The target is UDP-glucose 4-epimerase from Paraburkholderia.

Target sequence: MSLNGTISGAAWTVIAETVPAPQGGFGCRIHVSYAPPEAQFTREFTHHSTFENETTAILEGLREGVLWVELKTRRAFHM

Starting antibody Fv, with heavy (HC) and light (LC) chains each numbered sequentially: VH: DVQLQESGPSLVKPSQTLSLTCSVTGDSVSSGQWSWIRKFPGNRLEYMGYVLSSGNTYYNPSLKSRISITRDTSKNQYYLDLNSVTTEDTATYYCANFFLDYWGQGTLVTVSA VL: DIVLTQSPATLSVTPGNSVSLSCRASQSIDGSLHWYQQKSHESPRLLIKYVTSRLSGIPSRFSGSGSGTDFTLSINSVETEDFGMYFCQQFYDMPVTFGGGTKLEIK

Here is the predicted structure of the unmutated complex.
Amino acid sequence: MSLNGTISGAAWTVIAETVPAPQGGFGCRIHVSYAPPEAQFTREFTHHSTFENETTAILEGLREGVLWVELKTRRAFHM
Amino acid sequence: DVQLQESGPSLVKPSQTLSLTCSVTGDSVSSGQWSWIRKFPGNRLEYMGYVLSSGNTYYNPSLKSRISITRDTSKNQYYLDLNSVTTEDTATYYCANFFLDYWGQGTLVTVSA
Amino acid sequence: DIVLTQSPATLSVTPGNSVSLSCRASQSIDGSLHWYQQKSHESPRLLIKYVTSRLSGIPSRFSGSGSGTDFTLSINSVETEDFGMYFCQQFYDMPVTFGGGTKLEIK
């Protein structure tokens, strides 16, 4: 049905899934999992753009998810 | 097409460990993310946890560390162990993929003395 | 945990009429709201994901709407095969949670 992809680091996993956009093309839902047990969390969000190509949507979704994890784990923002 | 099927005992005594198997066809257990869900009498659904392709797991805190989800990639199966069961663990147990769009048929497990 | 409250608990409807099923989340869930149908002795069947995205093979009489905390599943011109239980589900934050369900039954 939809395309999905996964990329992992030692302490985190990013999973992306495409969603058909109403006006054509593909959006991307991004699932982030951070594994360390005392700080385990997950978050789901949508990539800010839509794409013509499903593969591009997955690659850009994974990229945005990894960036999100890097920012959150480096304490660049209060959480 | 992904298909999932639960197997295991239908009756377990209190204080024992409930152990179920999910057999997966049409996809590889090692490369996917997989879940367990249960449905209590009265139609309440509870998400139990998942195992990711990395081997990392999430367990619902409601299960108070009684739960374990493991895999055997050579058999293309993953497993649920729920320790120290009580009659309150009587439910229909489902395996499903991470996105919860492919579900097994469900298996009723009754916990009774 | 994010609580999903479904209402009404039971809907009685004559086939051909339209219905709306409500799901309210205890906090905003950023569109991570999905709808399932479950008939007696069957596993849940995903109908709509991400509020509005209908899965392949699901009749167009099913549609979803809502945002923030308030979501609706609409069934236009209910058919006899539509009777059963309907659940909403969120995947915004763990644990994944489900609503208590709405039973759709023939009037």

All structures and outcomes here are computed predictions; none comes from an experiment.

Q: The starting design is our template, and its HC Phe99 rests against target Asn4, Ile15 and Glu17. What does adding a hydroxyl with HC F99Y do?

A: It is predicted to be strongly deleterious. The model cannot place the variant reliably, so no contacts explain the result. Perhaps the hydroxyl lacks room or a hydrogen-bond partner. The template stays.

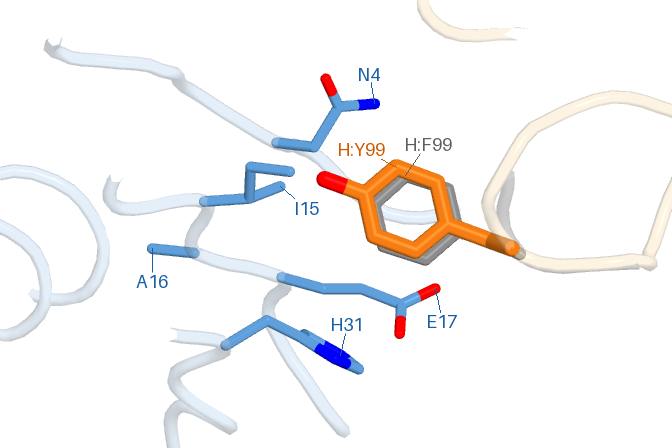
HC F99Y overlaid on the template pose, with the old side chain gray, the new one orange, and target residues including Asn4, Ile15 and Glu17 blue. Each close-up shows one of several predicted models, with close polar atoms joined by dashes; some don't hold up in repeat predictions, and the text doesn't count them.

Q: HC Leu52 lies against target Thr13, and LC Ser56 grazes target Met1. LC Tyr50 hydrogen-bonds to target Glu17, His31 and Glu44 while packing against Val19, Arg29 and Glu44. How does HC L52I / LC Y50W / LC S56T fare?

A: It ranks far worse, with no dependable pose. Tryptophan is bulkier and lacks tyrosine's hydroxyl, which makes it the natural suspect, though the replacements are not tested separately.

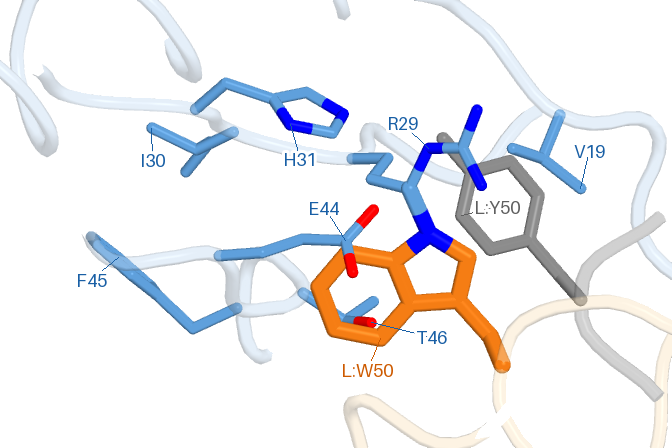
LC Y50W near target Val19, Arg29, His31 and Glu44.

Q: HC Tyr58 brushes target Gln40, and LC Tyr92 leans on target Arg43. What if both become positive, in HC Y58R / LC Y92K?

A: The pair is computed to be highly unfavorable, and its placement is uncertain. Lysine may repel target Arg43 where a ring used to pack, but the new arginine could contribute too.

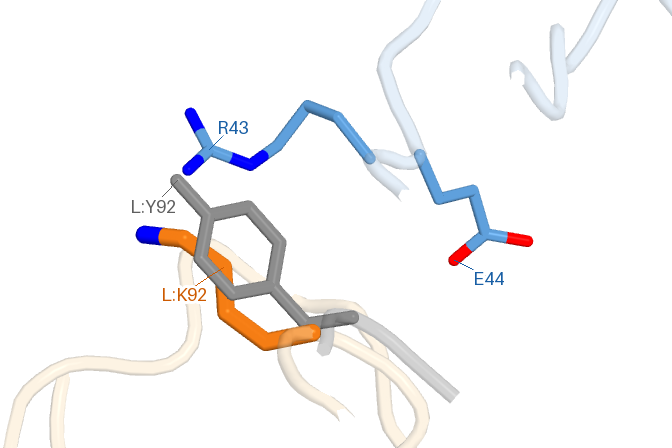
LC Y92K overlaid on the template pose beside target Arg43 and Glu44.

Q: HC Phe98 covers target Ile15 and His31. What happens when HC Y58S / HC F98P / LC Y50L removes that ring, the one near target Gln40, and the tyrosine bonded to target Glu17, His31 and Glu44?

A: By the model, the variant is much less likely to bind, and no clear pose emerges. Lost aromatic packing, lost hydrogen bonds and proline's constraint on the loop are all plausible causes.

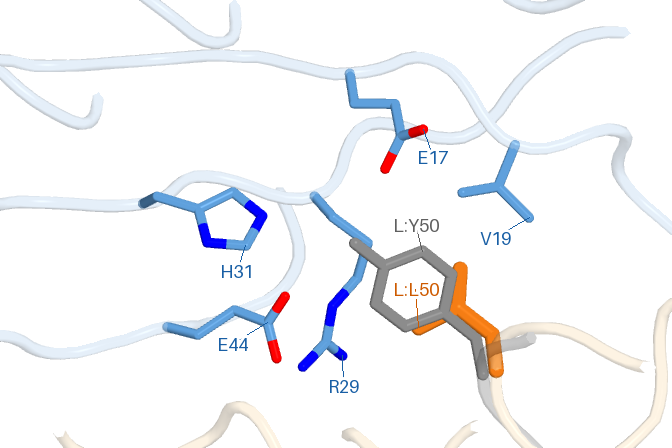
LC Y50L overlaid on the template pose among target Glu17, Val19, His31 and Glu44.

Q: LC Gly31 just reaches target Arg29, which LC Tyr50 also contacts, while HC Leu52 meets target Thr13. What about the polar replacements HC L52R / LC G31N / LC Y50N?

A: They rank far worse and leave the complex poorly defined. Asparagine can hydrogen-bond, but at LC 50 it is probably too short to reach tyrosine's partners. The other replacements may also matter.

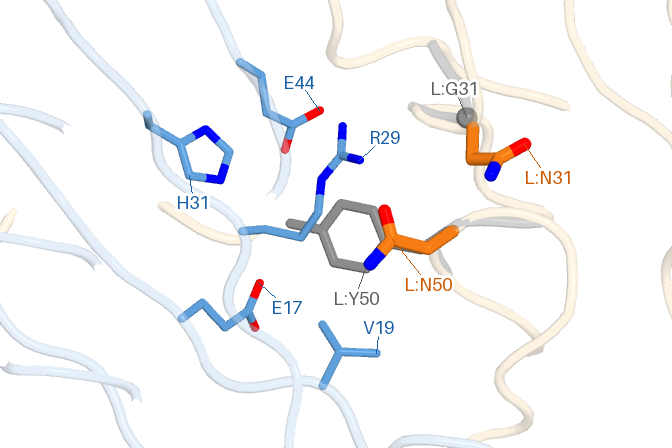
LC G31N / LC Y50N overlaid on the template pose near target Glu17, Arg29 and Glu44.

Q: HC Gln33 touches target Ile15, HC Tyr50 hydrogen-bonds to target Ser33, and the HC Thr57 backbone bonds to target Gln40. What follows from HC Q33I / HC Y50V / HC T57H?

A: The set is predicted to be very deleterious, with no trustworthy pose. Valine cannot keep the bond to target Ser33, but the cause cannot be assigned to one position.

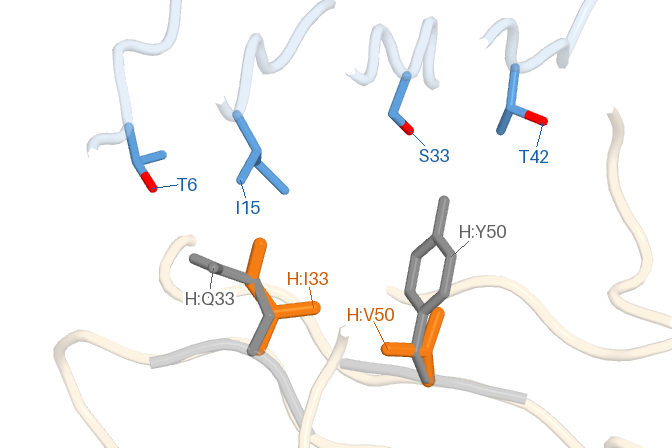
HC Q33I / HC Y50V overlaid on the template pose by target Thr6, Ile15, Ser33 and Thr42.

Q: LC Y50F keeps the ring and removes only the hydroxyl, at the residue bonded to target Glu17, His31 and Glu44. How does it rank?

A: Far worse, and the model no longer settles on a pose. This variant isolates the hydroxyl, suggesting that the charged, polar patch needs a hydrogen-bond partner that a bare ring cannot supply.

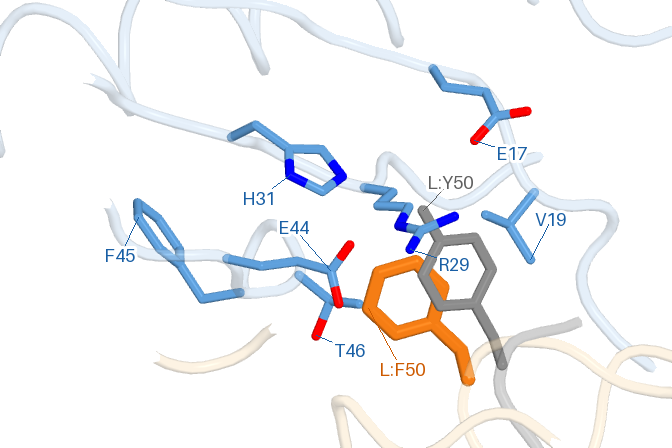
LC Y50F with target Glu17, Arg29, His31 and Glu44.

Q: LC Ser32 and LC Tyr50 both hydrogen-bond to target Glu44. What is the effect of LC S32D / LC Y50V?

A: It is computed to be strongly unfavorable, without a reliable placement. Aspartate probably repels target Glu44, although losing the tyrosine could be enough by itself.

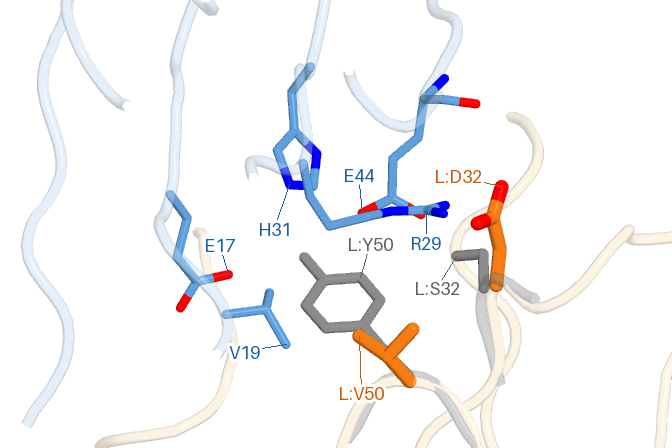
LC S32D / LC Y50V overlaid on the template pose near target Glu17, His31 and Glu44.

Q: HC Y50S / HC F98W shrinks the partner of target Ser33 and enlarges the ring over target Ile15 and His31. Where does that trade lead?

A: To a much worse rank and an uncertain pose. Serine may fall short, or tryptophan may crowd its neighbors. The starting design remains the template.

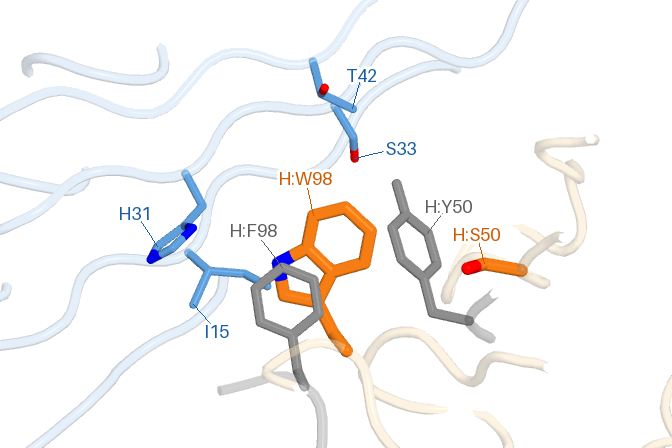
HC Y50S / HC F98W beside target Ile15, His31, Ser33 and Thr42.

Q: HC Leu52 sits against target Thr13, and LC Phe91 against target His31. What happens when both turn polar, in HC L52S / LC F91R?

A: The pair is predicted to be beneficial and becomes the template. LC Arg91 forms a salt bridge with target Glu44, while HC Ser52 only skims Thr13. HC Asn56 gains a hydrogen bond to the target Ala10 backbone, HC Tyr58 packs against target Gln40, and HC Asp101 no longer lies close to the like-charged target Glu17. Better charge matching is a plausible reason, though neither replacement earns sole credit.

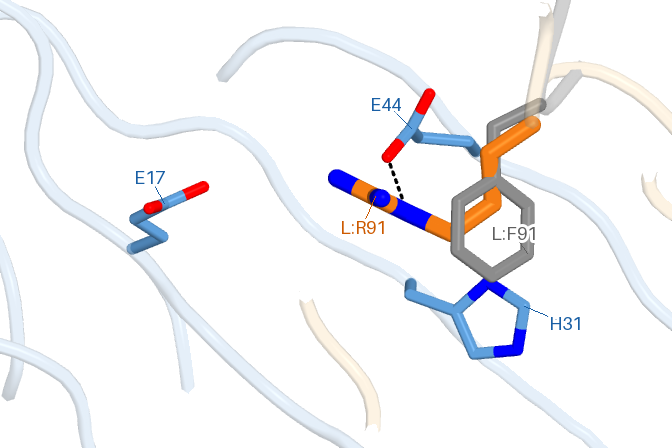
LC F91R with target Glu17, His31 and Glu44.

Q: In this template, LC Met94 packs against target Thr42 and bonds to it through its own backbone. What does LC M94F do?

A: It ranks better and is carried forward. The phenylalanine itself scarcely meets target Thr42, so local contacts do not explain the gain. HC Tyr58 now hydrogen-bonds to target Ser33 and packs against Ser33 and Tyr34, while HC Tyr50 loses its Ser33 bond and LC Tyr92 its backbone bond to target Glu44. The benefit may come from this wider resettling.

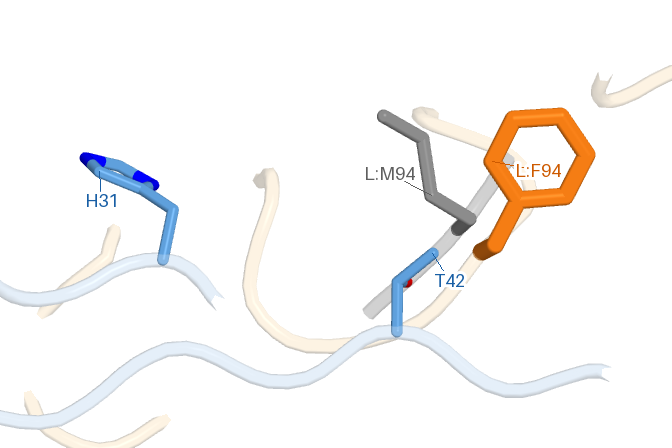
LC M94F near target His31 and Thr42.

Q: HC Tyr58 now contacts target Ser33, Tyr34, Ala35, Gln40 and Thr42. HC Phe98 still covers target Ile15 and His31, and LC Ser53 has no consistent partner. How does HC Y58L / HC F98Y / LC S53L fare?

A: This variant is more likely to bind, by the model, and becomes the template. HC Leu58 keeps packing against target Ser33, Ala35 and Gln40, HC Tyr98 adds a hydrogen bond to target His31, and LC Leu53 reaches target Val19 and Pro20. HC Tyr50 regains its Ser33 bond and LC Phe94 meets Gln40, although hydrogen bonds to target Ser2 and Ser8 disappear, as does the one from HC Thr57 to Gln40. Together, the new nonpolar contact and the partnered hydroxyl may outweigh those losses.

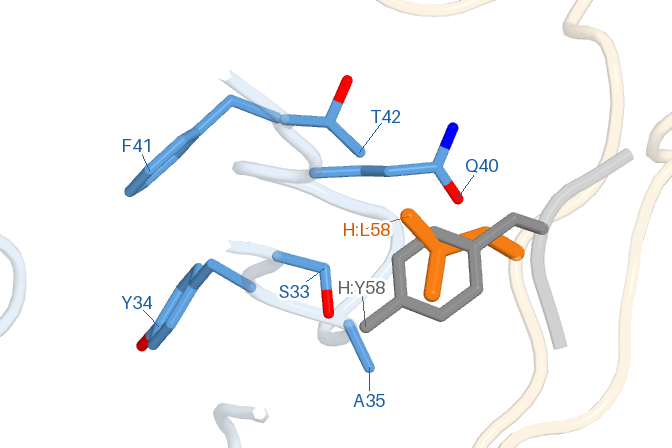
HC Y58L among target Ser33, Tyr34, Ala35 and Gln40.

Q: HC Asn56 bonds to the target Ala10 backbone and touches Ala35. LC Ser32 hydrogen-bonds to target Glu44, and LC Tyr92 bonds to and packs against target Arg43. What about HC N56K / LC S32R / LC Y92F?

A: It is computed to be highly unfavorable, so the template stands. HC Lys56 keeps the old contacts, and LC Arg32 gains a salt bridge to target Glu44 but approaches the positive Arg29. LC Asp30 loses its salt bridge and backbone bond to that arginine, and LC Phe92 nearly lets go of target Arg43. Disturbing these target arginines probably costs more than the new bridge returns.

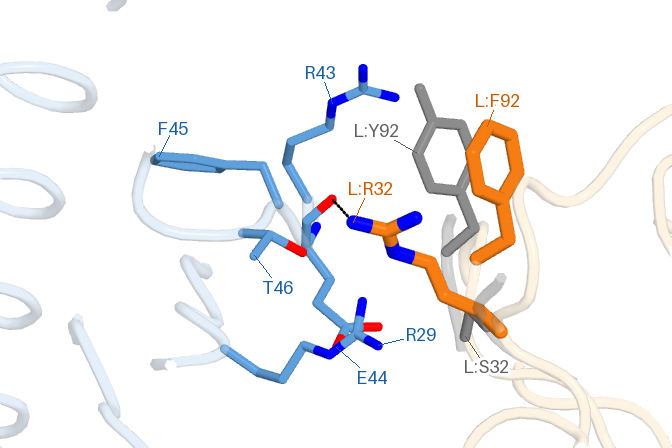
LC S32R / LC Y92F with target Arg29, Arg43 and Glu44.

Q: HC Ser54 grazes target Ser8 and Thr13, and LC Arg91 by now only brushes target His31 and Glu44. What comes of HC S54G / LC R91K?

A: The pair is predicted to be neutral, and the template is kept. Glycine stays marginally in touch with target Ser8, and lysine makes the same light contacts as arginine. With the charge preserved, there is presumably little to lose.

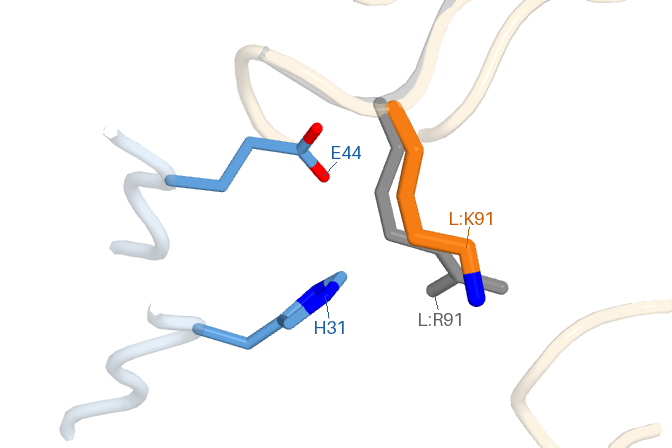
LC R91K beside target His31 and Glu44.

Q: LC Leu53 rests on target Val19 and Pro20. What if it changes along with those same lightly engaged positions, in HC S54Y / LC L53D / LC R91G?

A: The variant ranks worse and is set aside. HC Tyr54 gains packing against target Ser8, Gly9 and Ala10, but LC Asp53 hardly reaches target Pro20, and LC Gly91 only skims target Glu44. Placing a charge by a nonpolar patch, or removing a positive one near a glutamate, may outweigh the added packing.

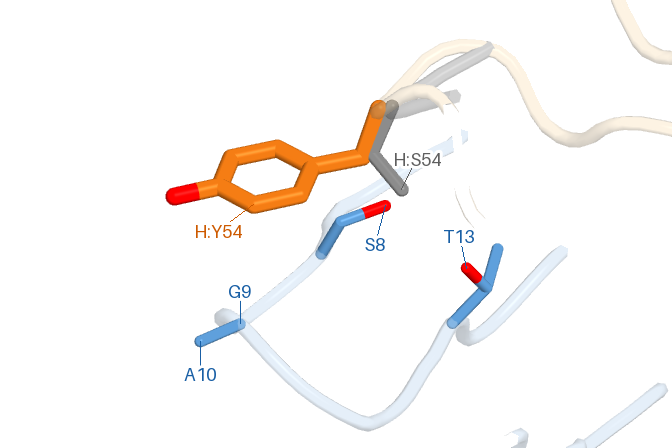
HC S54Y with target Ser8, Gly9, Ala10 and Thr13.

The best design carries HC L52S / HC Y58L / HC F98Y / LC S53L / LC F91R / LC M94F. It ranks far better than the start, with a confidently predicted interface.

Its sequence: VH: DVQLQESGPSLVKPSQTLSLTCSVTGDSVSSGQWSWIRKFPGNRLEYMGYVSSSGNTLYNPSLKSRISITRDTSKNQYYLDLNSVTTEDTATYYCANYFLDYWGQGTLVTVSA VL: DIVLTQSPATLSVTPGNSVSLSCRASQSIDGSLHWYQQKSHESPRLLIKYVTLRLSGIPSRFSGSGSGTDFTLSINSVETEDFGMYFCQQRYDFPVTFGGGTKLEIK

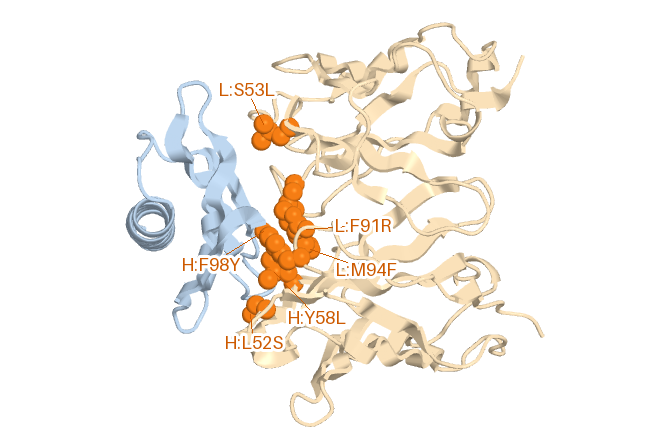
The whole final complex, with the target pale blue, the binder pale orange and side chains that differ from the start as orange spheres.

What does this target want from a binder? The predictions most clearly favor tyrosine at LC 50, bonding to target Glu17 and His31, phenylalanine over tyrosine at HC 99 against target Ile15, and phenylalanine over methionine at LC 94 near target Thr42. Each rests on an isolated replacement.

With the weaker evidence of combined replacements, they favor HC Tyr98 over target Ile15 and His31, LC Leu53 on target Val19 and Pro20, HC Leu58 and HC Tyr50 around target Ser33, a small HC Ser52, and arginine or lysine at LC 91 near target Glu44. They also favor keeping LC Asp30, Ser32 and Tyr92 as partners for target Arg29, Glu44 and Arg43, respectively. They argue against giving up LC Tyr50 and, more tentatively, against either charge at LC 32, a positive charge at LC 92, or an acid at LC 53.